Mutating a minibinder against a bacterial iron-only hydrogenase system regulator

Target, the iron-only hydrogenase system regulator: MSQDNHYILGIHVDDRIKRASDVQQLLTDYGCNIKTRIGLHEVTGNFCAGFGLILLEMIGDADKIGELAKKLDAIEGVSIQQMVFEHP

Starting binder: DKLERAREIAEELAKEYGLKILSLEKEEDNLYVAELEDKYGEEWIFEIYFLYAGGEPIIDVVIKSPSGFEIVVFFPN

In silico complex, binder last:
């Protein structure tokens, strides 16, 4: 059983994003802080939309998690939400 | 050279998933996007990212399914 808090990052990516590779590069740079990654995208009439939702279960130093969130939020077309659940 | 590598990866994955490649286009300097069709006529998308991990070139492919979920597959550059 982990003693770490559960950090969940919700990443919303706009369909007009112009720096999608920057998002993926950041996820790669912080790969050691990402326990679980789930990607979801909207499907509209057989069209796979350009915007999507990435859910990350984070691990490790809270400062590193905050750094990632801040860098992602700085990218035009990216919105971040964070949830923190404490473990007993 | 990225286009040639992206095409190789798209063809390999398309064969593995039984998909027909409809198009492959450069969307960003480090992003190529393939449109594909499965045997039911539904659209799949491969987003092929040319990235670096610790200074080493790598490739991430985000496979977007018609059911709305995504799979990430890794390739060496």
């Amino acid at each position: 059983m982990s003693q770490d808090n559960h950090y969940i990052l919700g990443i919303h990516v706009d369909d007009r994003i112009k720096r999608a590779s920057d998002v993926q590069q950041l996820l790669t740079d912080y790969g050691c802080n990402i326990k679980t990654r789930i990607g979801l995208h909207e499907v509209t009439g057989n069209f796979c939309a350009g915007f999507g939702l990435i859910l990350l279960e984070m691990i490790g130093d809270a400062d590193k998690i905050g750094e990632l969130a801040k860098k992602l939020d700085a990218i035009e077309g990216v919105s971040i939400q964070q949830m923190v659940f404490e473990h007993p | 050279d990225k286009l040639e590598r992206a095409r190789e990866i798209a063809e390999e994955l398309a064969k593995e998933y039984g998909l027909k490649i409809l198009s492959l286009e450069k969307e960003e300097d480090n992003l190529y996007v393939a449109e594909l069709e499965d045997k039911y006529g539904e659209e799949w998308i491969f987003e092929i990212y040319f990235l670096y991990a610790g200074g080493e070139p790598i490739i991430d492919v985000v496979i977007k399914s018609p059911s709305g979920f995504e799979i990430v597959v890794f390739f060496p550059n």

All structures and effects described here were predicted by computer and evaluated at the interface, not measured.

1. Glu28→Asp + Tyr52→His + Glu70→Asp scored above the starting binder and became the working design. On the binder's first strand, Asp28 kept a hydrogen bond to target Ser21 but gave up glutamate's other contacts around Arg19, Ala20 and Ser21. His52, like tyrosine, bonded to target Gln25 through its backbone. Loop residue Asp70 kept the hydrogen bonds to target Gly39 and His41, with less packing. Shorter acids may pay less to be held in place, but the contacts did not explain the gain.

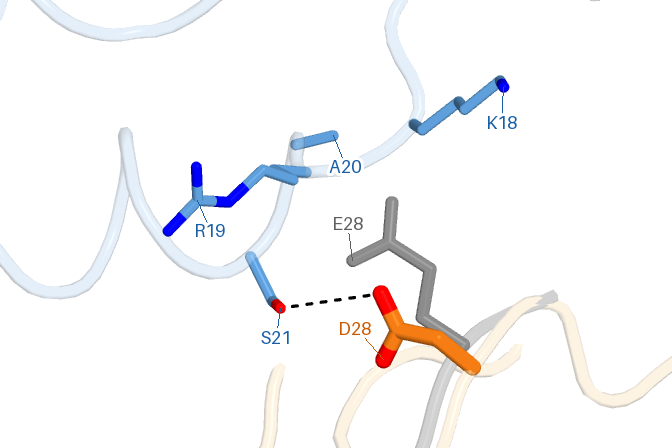
Glu28→Asp near target Arg19, Ala20 and Ser21, with the old side chain gray, the new one orange and the target's residues blue. Throughout, dashed lines are the polar contacts of just the one model drawn; a bond that most other predictions lack is treated as absent in the text.

2. Asp60→Gln scored far below the working design. Asp60, on the fourth strand, had only grazed target Thr28, yet the variant could not be placed reliably on the target. So faint a contact did not explain this, though losing the negative charge may have mattered.

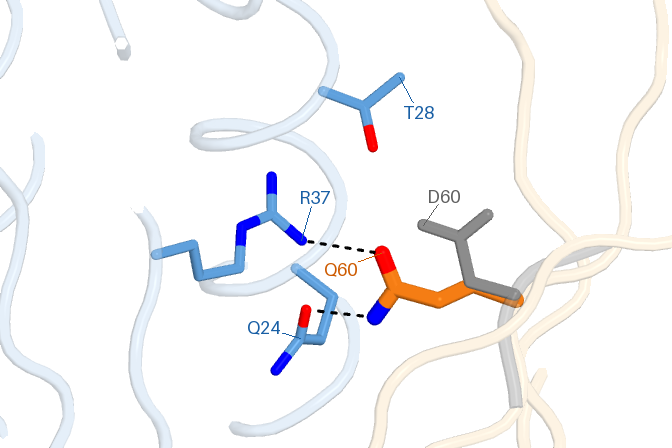
Asp60→Gln with target Gln24, Thr28 and Arg37.

3. His52→Tyr + Asp70→Glu was expected to hurt badly and was dropped. The model no longer settled on a complex, leaving the bonds to target Gln25, Gly39 and His41 in doubt. This variant was the starting binder with only Asp28 added, so the earlier gain apparently needed His52, Asp70 or both.

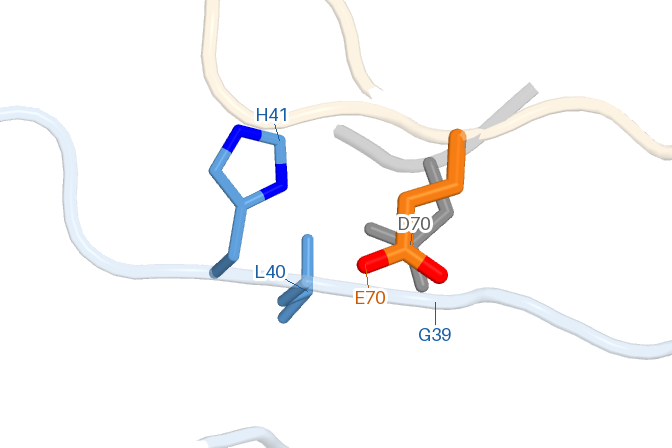
Asp70→Glu beside target Gly39, Leu40 and His41.

4. Phe69→Arg fell far below the working design. Phe69, in the loop after the fourth strand, had rested against target Leu40, and with arginine no dependable binding position emerged. A flexible, charged side chain was probably a poor substitute for an aromatic ring against that hydrophobic residue.

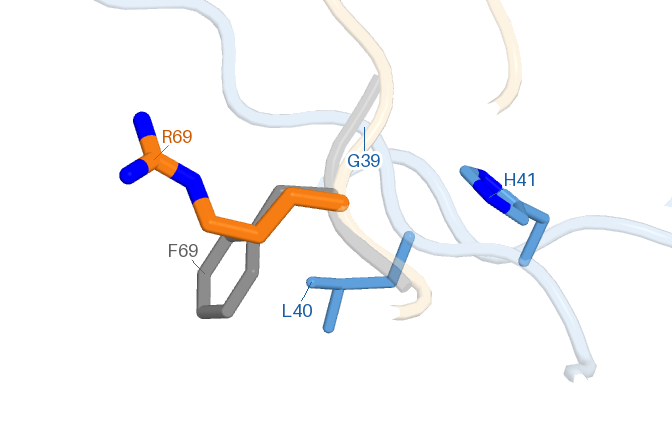
Phe69→Arg, overlaid on the earlier design's pose, with target Gly39, Leu40 and His41.

5. Lys64→Gly + Asp70→Leu scored much lower and was discarded. Lys64, on the fourth strand, had lain against target His41 while Asp70 hydrogen-bonded to it. Glycine has no side chain to pack and leucine's cannot hydrogen-bond, so weaker recognition of that histidine may explain why the predicted complex became unreliable.

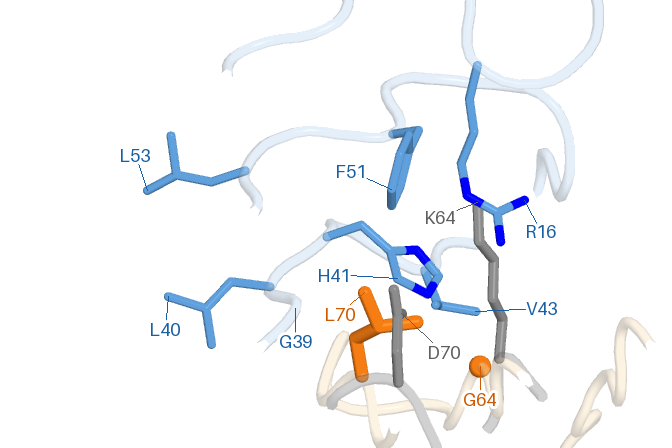
Asp70→Leu + Lys64→Gly near target Gly39, Leu40, His41 and Val43.

6. Ala53→Leu + Ile58→Met was expected to hurt considerably, and the working design stood. Both original residues, on the third and fourth strands, had just brushed Thr28 on the target's helix. The longer side chains gave no trustworthy placement, and such light contacts did not reveal which mutation was responsible.

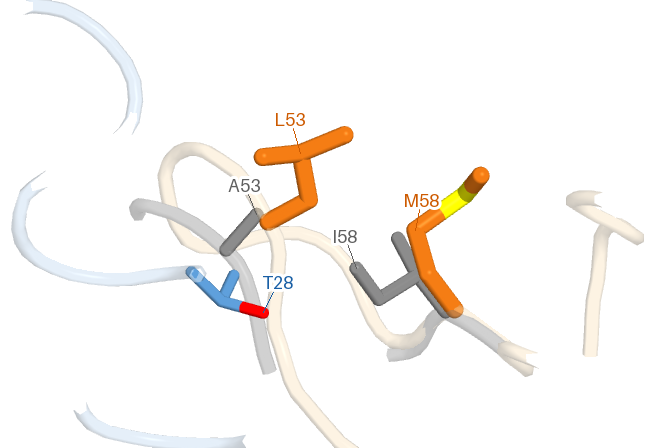
Ala53→Leu + Ile58→Met, superposed on the earlier pose, beside target Thr28.

7. Ile45→Val + Ile63→Thr + Lys64→Ser also scored far lower and was set aside. Ile45, on the third strand, had leaned on target Phe47, while Lys64 and, marginally, Ile63 had met target His41. All the replacements were smaller, so reduced packing in both patches could account for the uncertain docking.

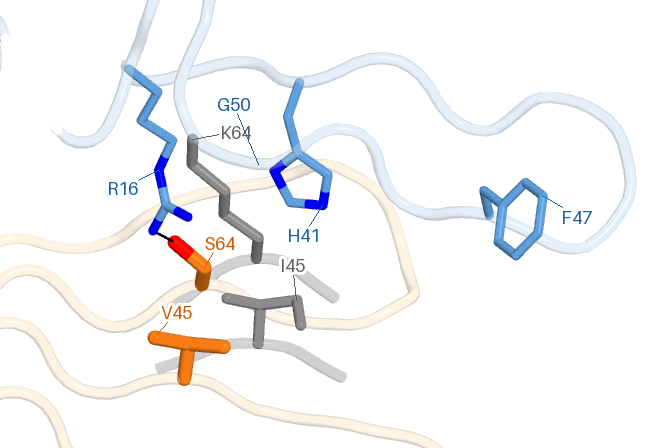
Lys64→Ser + Ile45→Val with target Arg16, His41, Phe47 and Gly50.

8. Leu31→Phe + Tyr49→Arg landed far below the working design. Tyr49, on the third strand, had covered Ala20, Ser21 and Gln24 of the target's helix, whereas Leu31, on the second, scarcely reached Ala20. No convincing complex was predicted. Losing the flat ring was a plausible cause, though the bulkier Phe31 could have contributed.

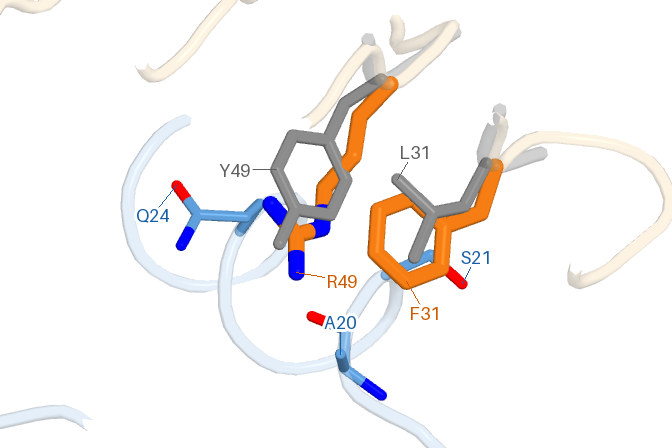
Tyr49→Arg + Leu31→Phe, laid onto the earlier pose, with target Ala20, Ser21 and Gln24.

9. Asp28→Glu + Asp70→Leu was expected to hurt severely and was not kept. The aspartates had hydrogen-bonded to target Ser21 and to target Gly39 and His41, respectively, and the variant's position was unresolved. Glu28 had reached Ser21 in the starting binder, so suspicion fell more on Leu70, shared with variant 5, although it was never tested alone.

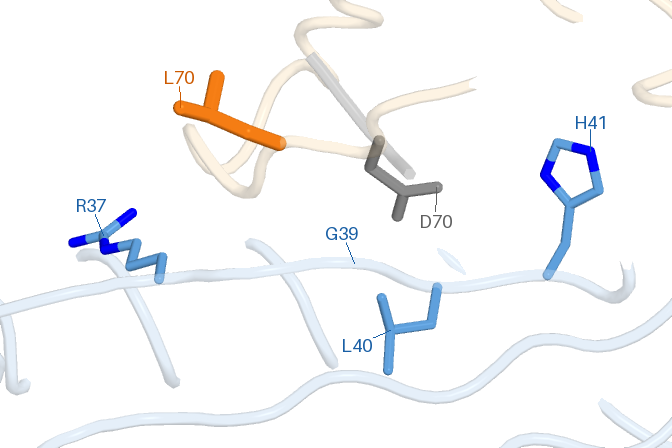
Asp70→Leu beside target Arg37, Gly39, Leu40 and His41.

10. Ile58→Leu scored below the working design, so isoleucine stayed. Either side chain only skimmed target Thr28, but elsewhere the binder's Ile45 lost its packing with target Phe47. Beta-branched isoleucine generally suits strands better than leucine, so the cost may have come indirectly through the binder's sheet.

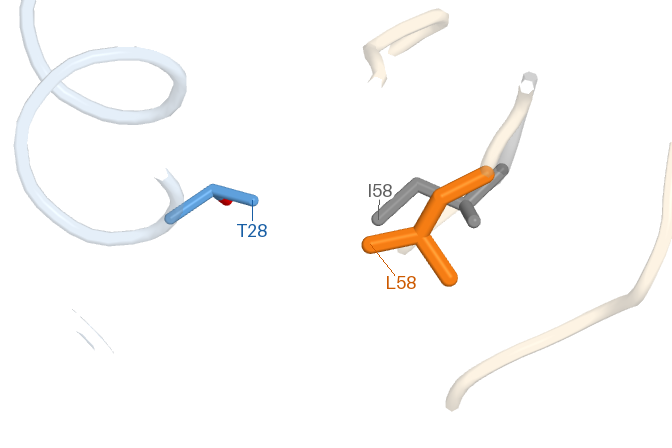
Ile58→Leu next to target Thr28.

11. Glu43→Gln + Ala53→His scored above the working design and replaced it. Both positions lay on the third strand. Gln43 kept glutamate's contact with target Phe47 and added a hydrogen bond to the backbone of target Cys48, perhaps because an amide can donate where a carboxylate cannot. His53 settled against target Thr28, which alanine had hardly reached. Either mutation, or both, could have supplied the gain.

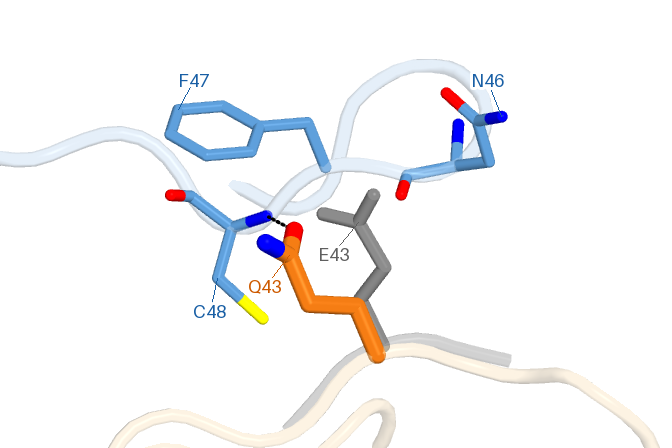
Glu43→Gln with target Asn46, Phe47 and Cys48.

12. Ile45→Val + Leu51→Gly + Gly68→Thr scored far below the new working design, with no reliable placement. Ile45 had by then been only lightly touching target Cys48. Leu51, on the third strand, had sat against target Gln24 and Gln25, and loop residue Gly68 had bonded backbone to backbone with target His41. Stripping the leucine side chain or restricting the glycine's backbone could each have been costly.

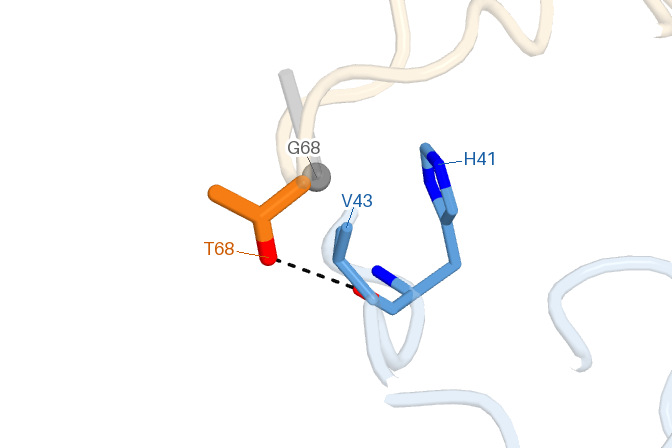
Gly68→Thr near target His41 and Val43.

13. Asp28→Pro + Val62→Tyr + Val72→Ile was expected to hurt greatly and was rejected. Proline could not replace the side-chain hydrogen bond to target Ser21. The valines, on the fourth and fifth strands, had grazed target Arg37, with Val62 also near Gln24. Larger residues there may have crowded the interface, but the modelled complex was too uncertain to tell.

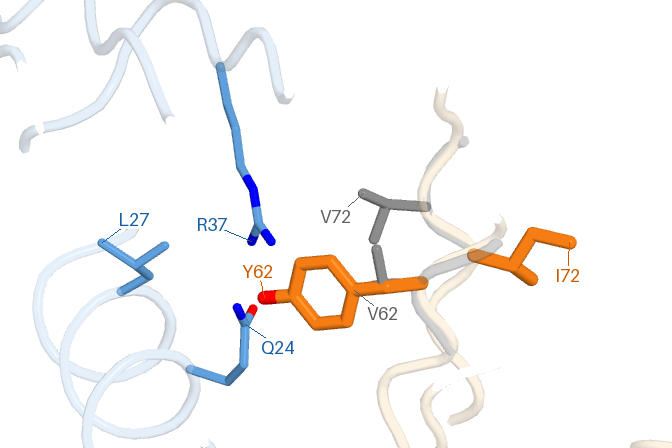
Val62→Tyr + Val72→Ile, overlaid on the earlier pose, with target Gln24, Leu27 and Arg37.

14. Gln43→Pro scored above the working design and was carried forward. The hydrogen bond to target Cys48 disappeared, but proline nestled against Gly45, Asn46 and Phe47 in the target's loop. The binder's Leu22 and Glu35 also gained contact with Phe47, and Asp70 with target Leu40. As the only mutation, proline earned the credit, probably because its compact ring let the loop fit more closely.

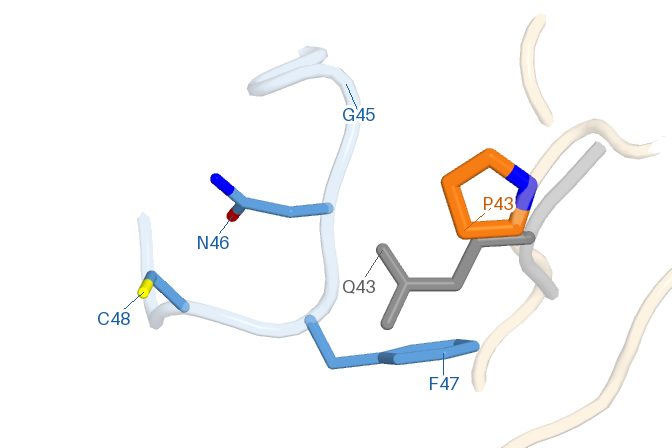
Gln43→Pro with target Gly45, Asn46, Phe47 and Cys48.

15. Asp28→Tyr + Glu35→Asp + Ser67→Asp came in far below the working design. Tyr28 traded the hydrogen bond to target Ser21 for contact with Lys18, and loop position 67 still only brushed target Val43. On the second strand, the shorter Asp35 no longer held target Phe47. The binder's Leu22 lost Phe47 too, and Pro43 lost Gly45 and Asn46. New contacts, including binder Glu27 against target Ile17, apparently did not compensate.

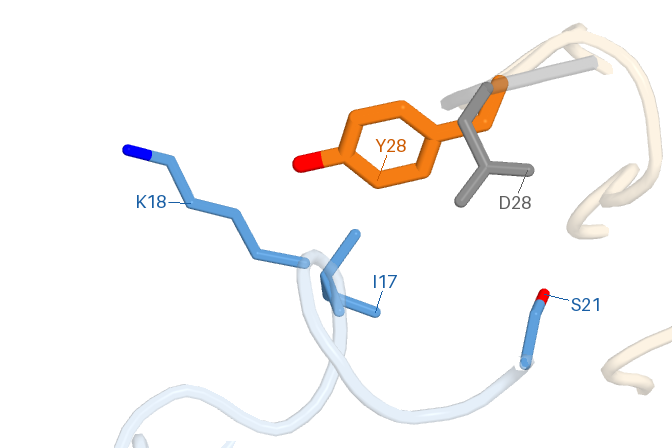
Asp28→Tyr near target Ile17, Lys18 and Ser21.

16. Glu35→Arg + Phe69→Ile + Asp70→Glu was expected to hurt substantially and was not adopted. Arg35 made only glancing contact with target Phe47, and Ile69 lacked phenylalanine's firm contact with target Leu40. Glu70 preserved the hydrogen bonds to target Gly39 and His41, while its packing moved from Leu40 to His41. Leu22 and Pro43 again lost contacts with the target's loop, so looser packing seemed the likely cost, despite a new bond from binder Glu47 to target Gly50.

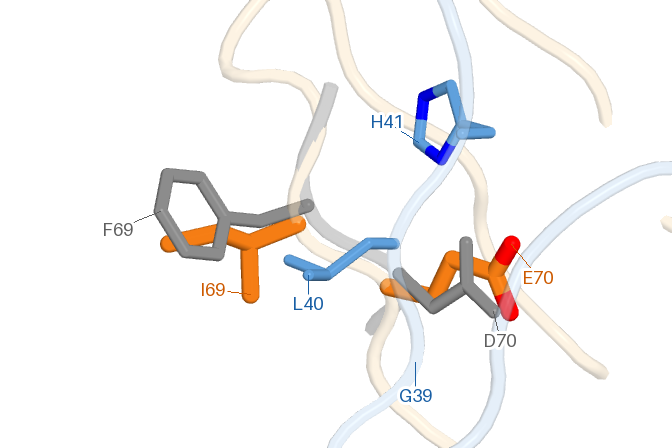
Asp70→Glu + Phe69→Ile beside target Gly39, Leu40 and His41.

17. Pro43→Met + Tyr49→Ser + Asp60→Leu scored far lower, leaving the working design unchanged. It removed the proline against the target's loop, the aromatic ring against its helix and the acid near its Thr28, and no credible arrangement was found. Position 60 had already proved sensitive alone, so the other mutations could not be judged separately.

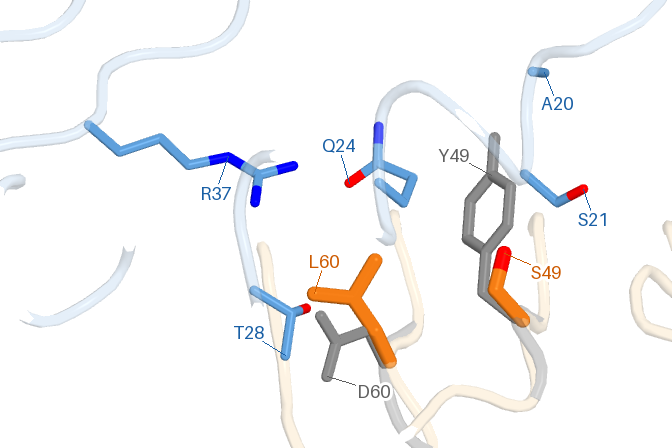
Tyr49→Ser + Asp60→Leu, superposed on the earlier pose, with target Ala20, Ser21, Gln24, Thr28 and Arg37.

18. Glu35→Thr + Gly68→Phe scored far below the working design, and the binder shifted on the target. Thr35 had no stable contact, while Phe68 lay against target Leu40 in place of glycine's backbone bond to His41. Binder Asp60 and Phe69 gained contacts with target Gln24 and Ile38, respectively, but Leu22 and Pro43 lost the same loop contacts as in variants 15 and 16. All these variants replaced Glu35, suggesting, without isolating it, that this residue supported that patch.

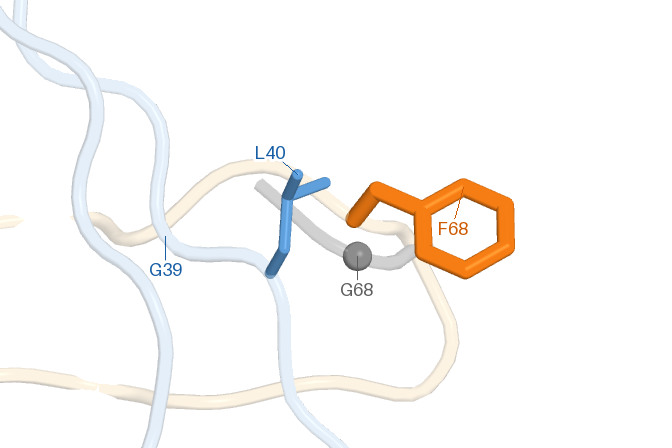
Gly68→Phe, with the old binder laid onto the new pose, beside target Gly39 and Leu40.

The best design was variant 14, which carried Glu28→Asp + Glu43→Pro + Tyr52→His + Ala53→His + Glu70→Asp. It scored far above the starting binder, with a confidently predicted interface.

Final binder: DKLERAREIAEELAKEYGLKILSLEKEDDNLYVAELEDKYGEPWIFEIYFLHHGGEPIIDVVIKSPSGFDIVVFFPN

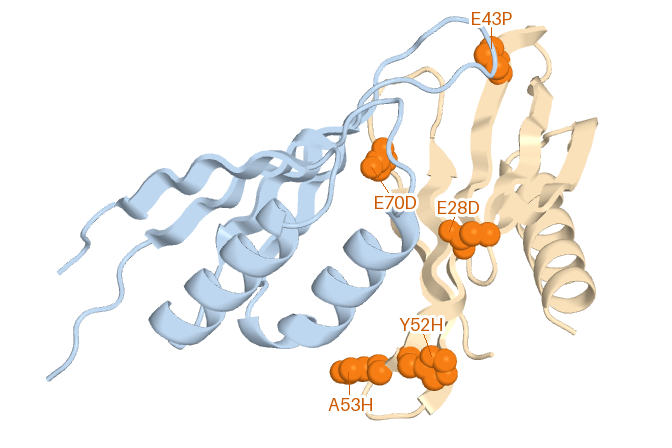
The final complex, with the target pale blue, the binder pale orange and the side chains that differ from the start as orange spheres.

The predictions favored a binder that held three patches of this target together. Along the target's strand from Gly39 to His41, they favored backbone hydrogen bonds from Ser65, Gly68 and Asp70, a short acid at 70 also bonding to His41, Lys64 alongside that histidine, and aromatic Phe69 against Leu40. On the target's helix, the preferred design offered Asp28 to Ser21, the Tyr49 ring and hydrophobic Leu51 to the surface from Ala20 to Gln25, the His52 backbone to Gln25, and His53 to Thr28. At the target's loop, close packing was preferred to an extra hydrogen bond, with Pro43, Leu22, Glu35 and Ile45 gathered around Phe47.

The clearest mutations to avoid, each tested alone, were Phe69→Arg, Asp60→Gln and, less severely, Ile58→Leu, the last two despite very light target contact. The predictions also disfavored variants that replaced Glu35 or Tyr49, shrank Leu51 or Lys64, enlarged Gly68 or put leucine at 70, though those mutations always came with others.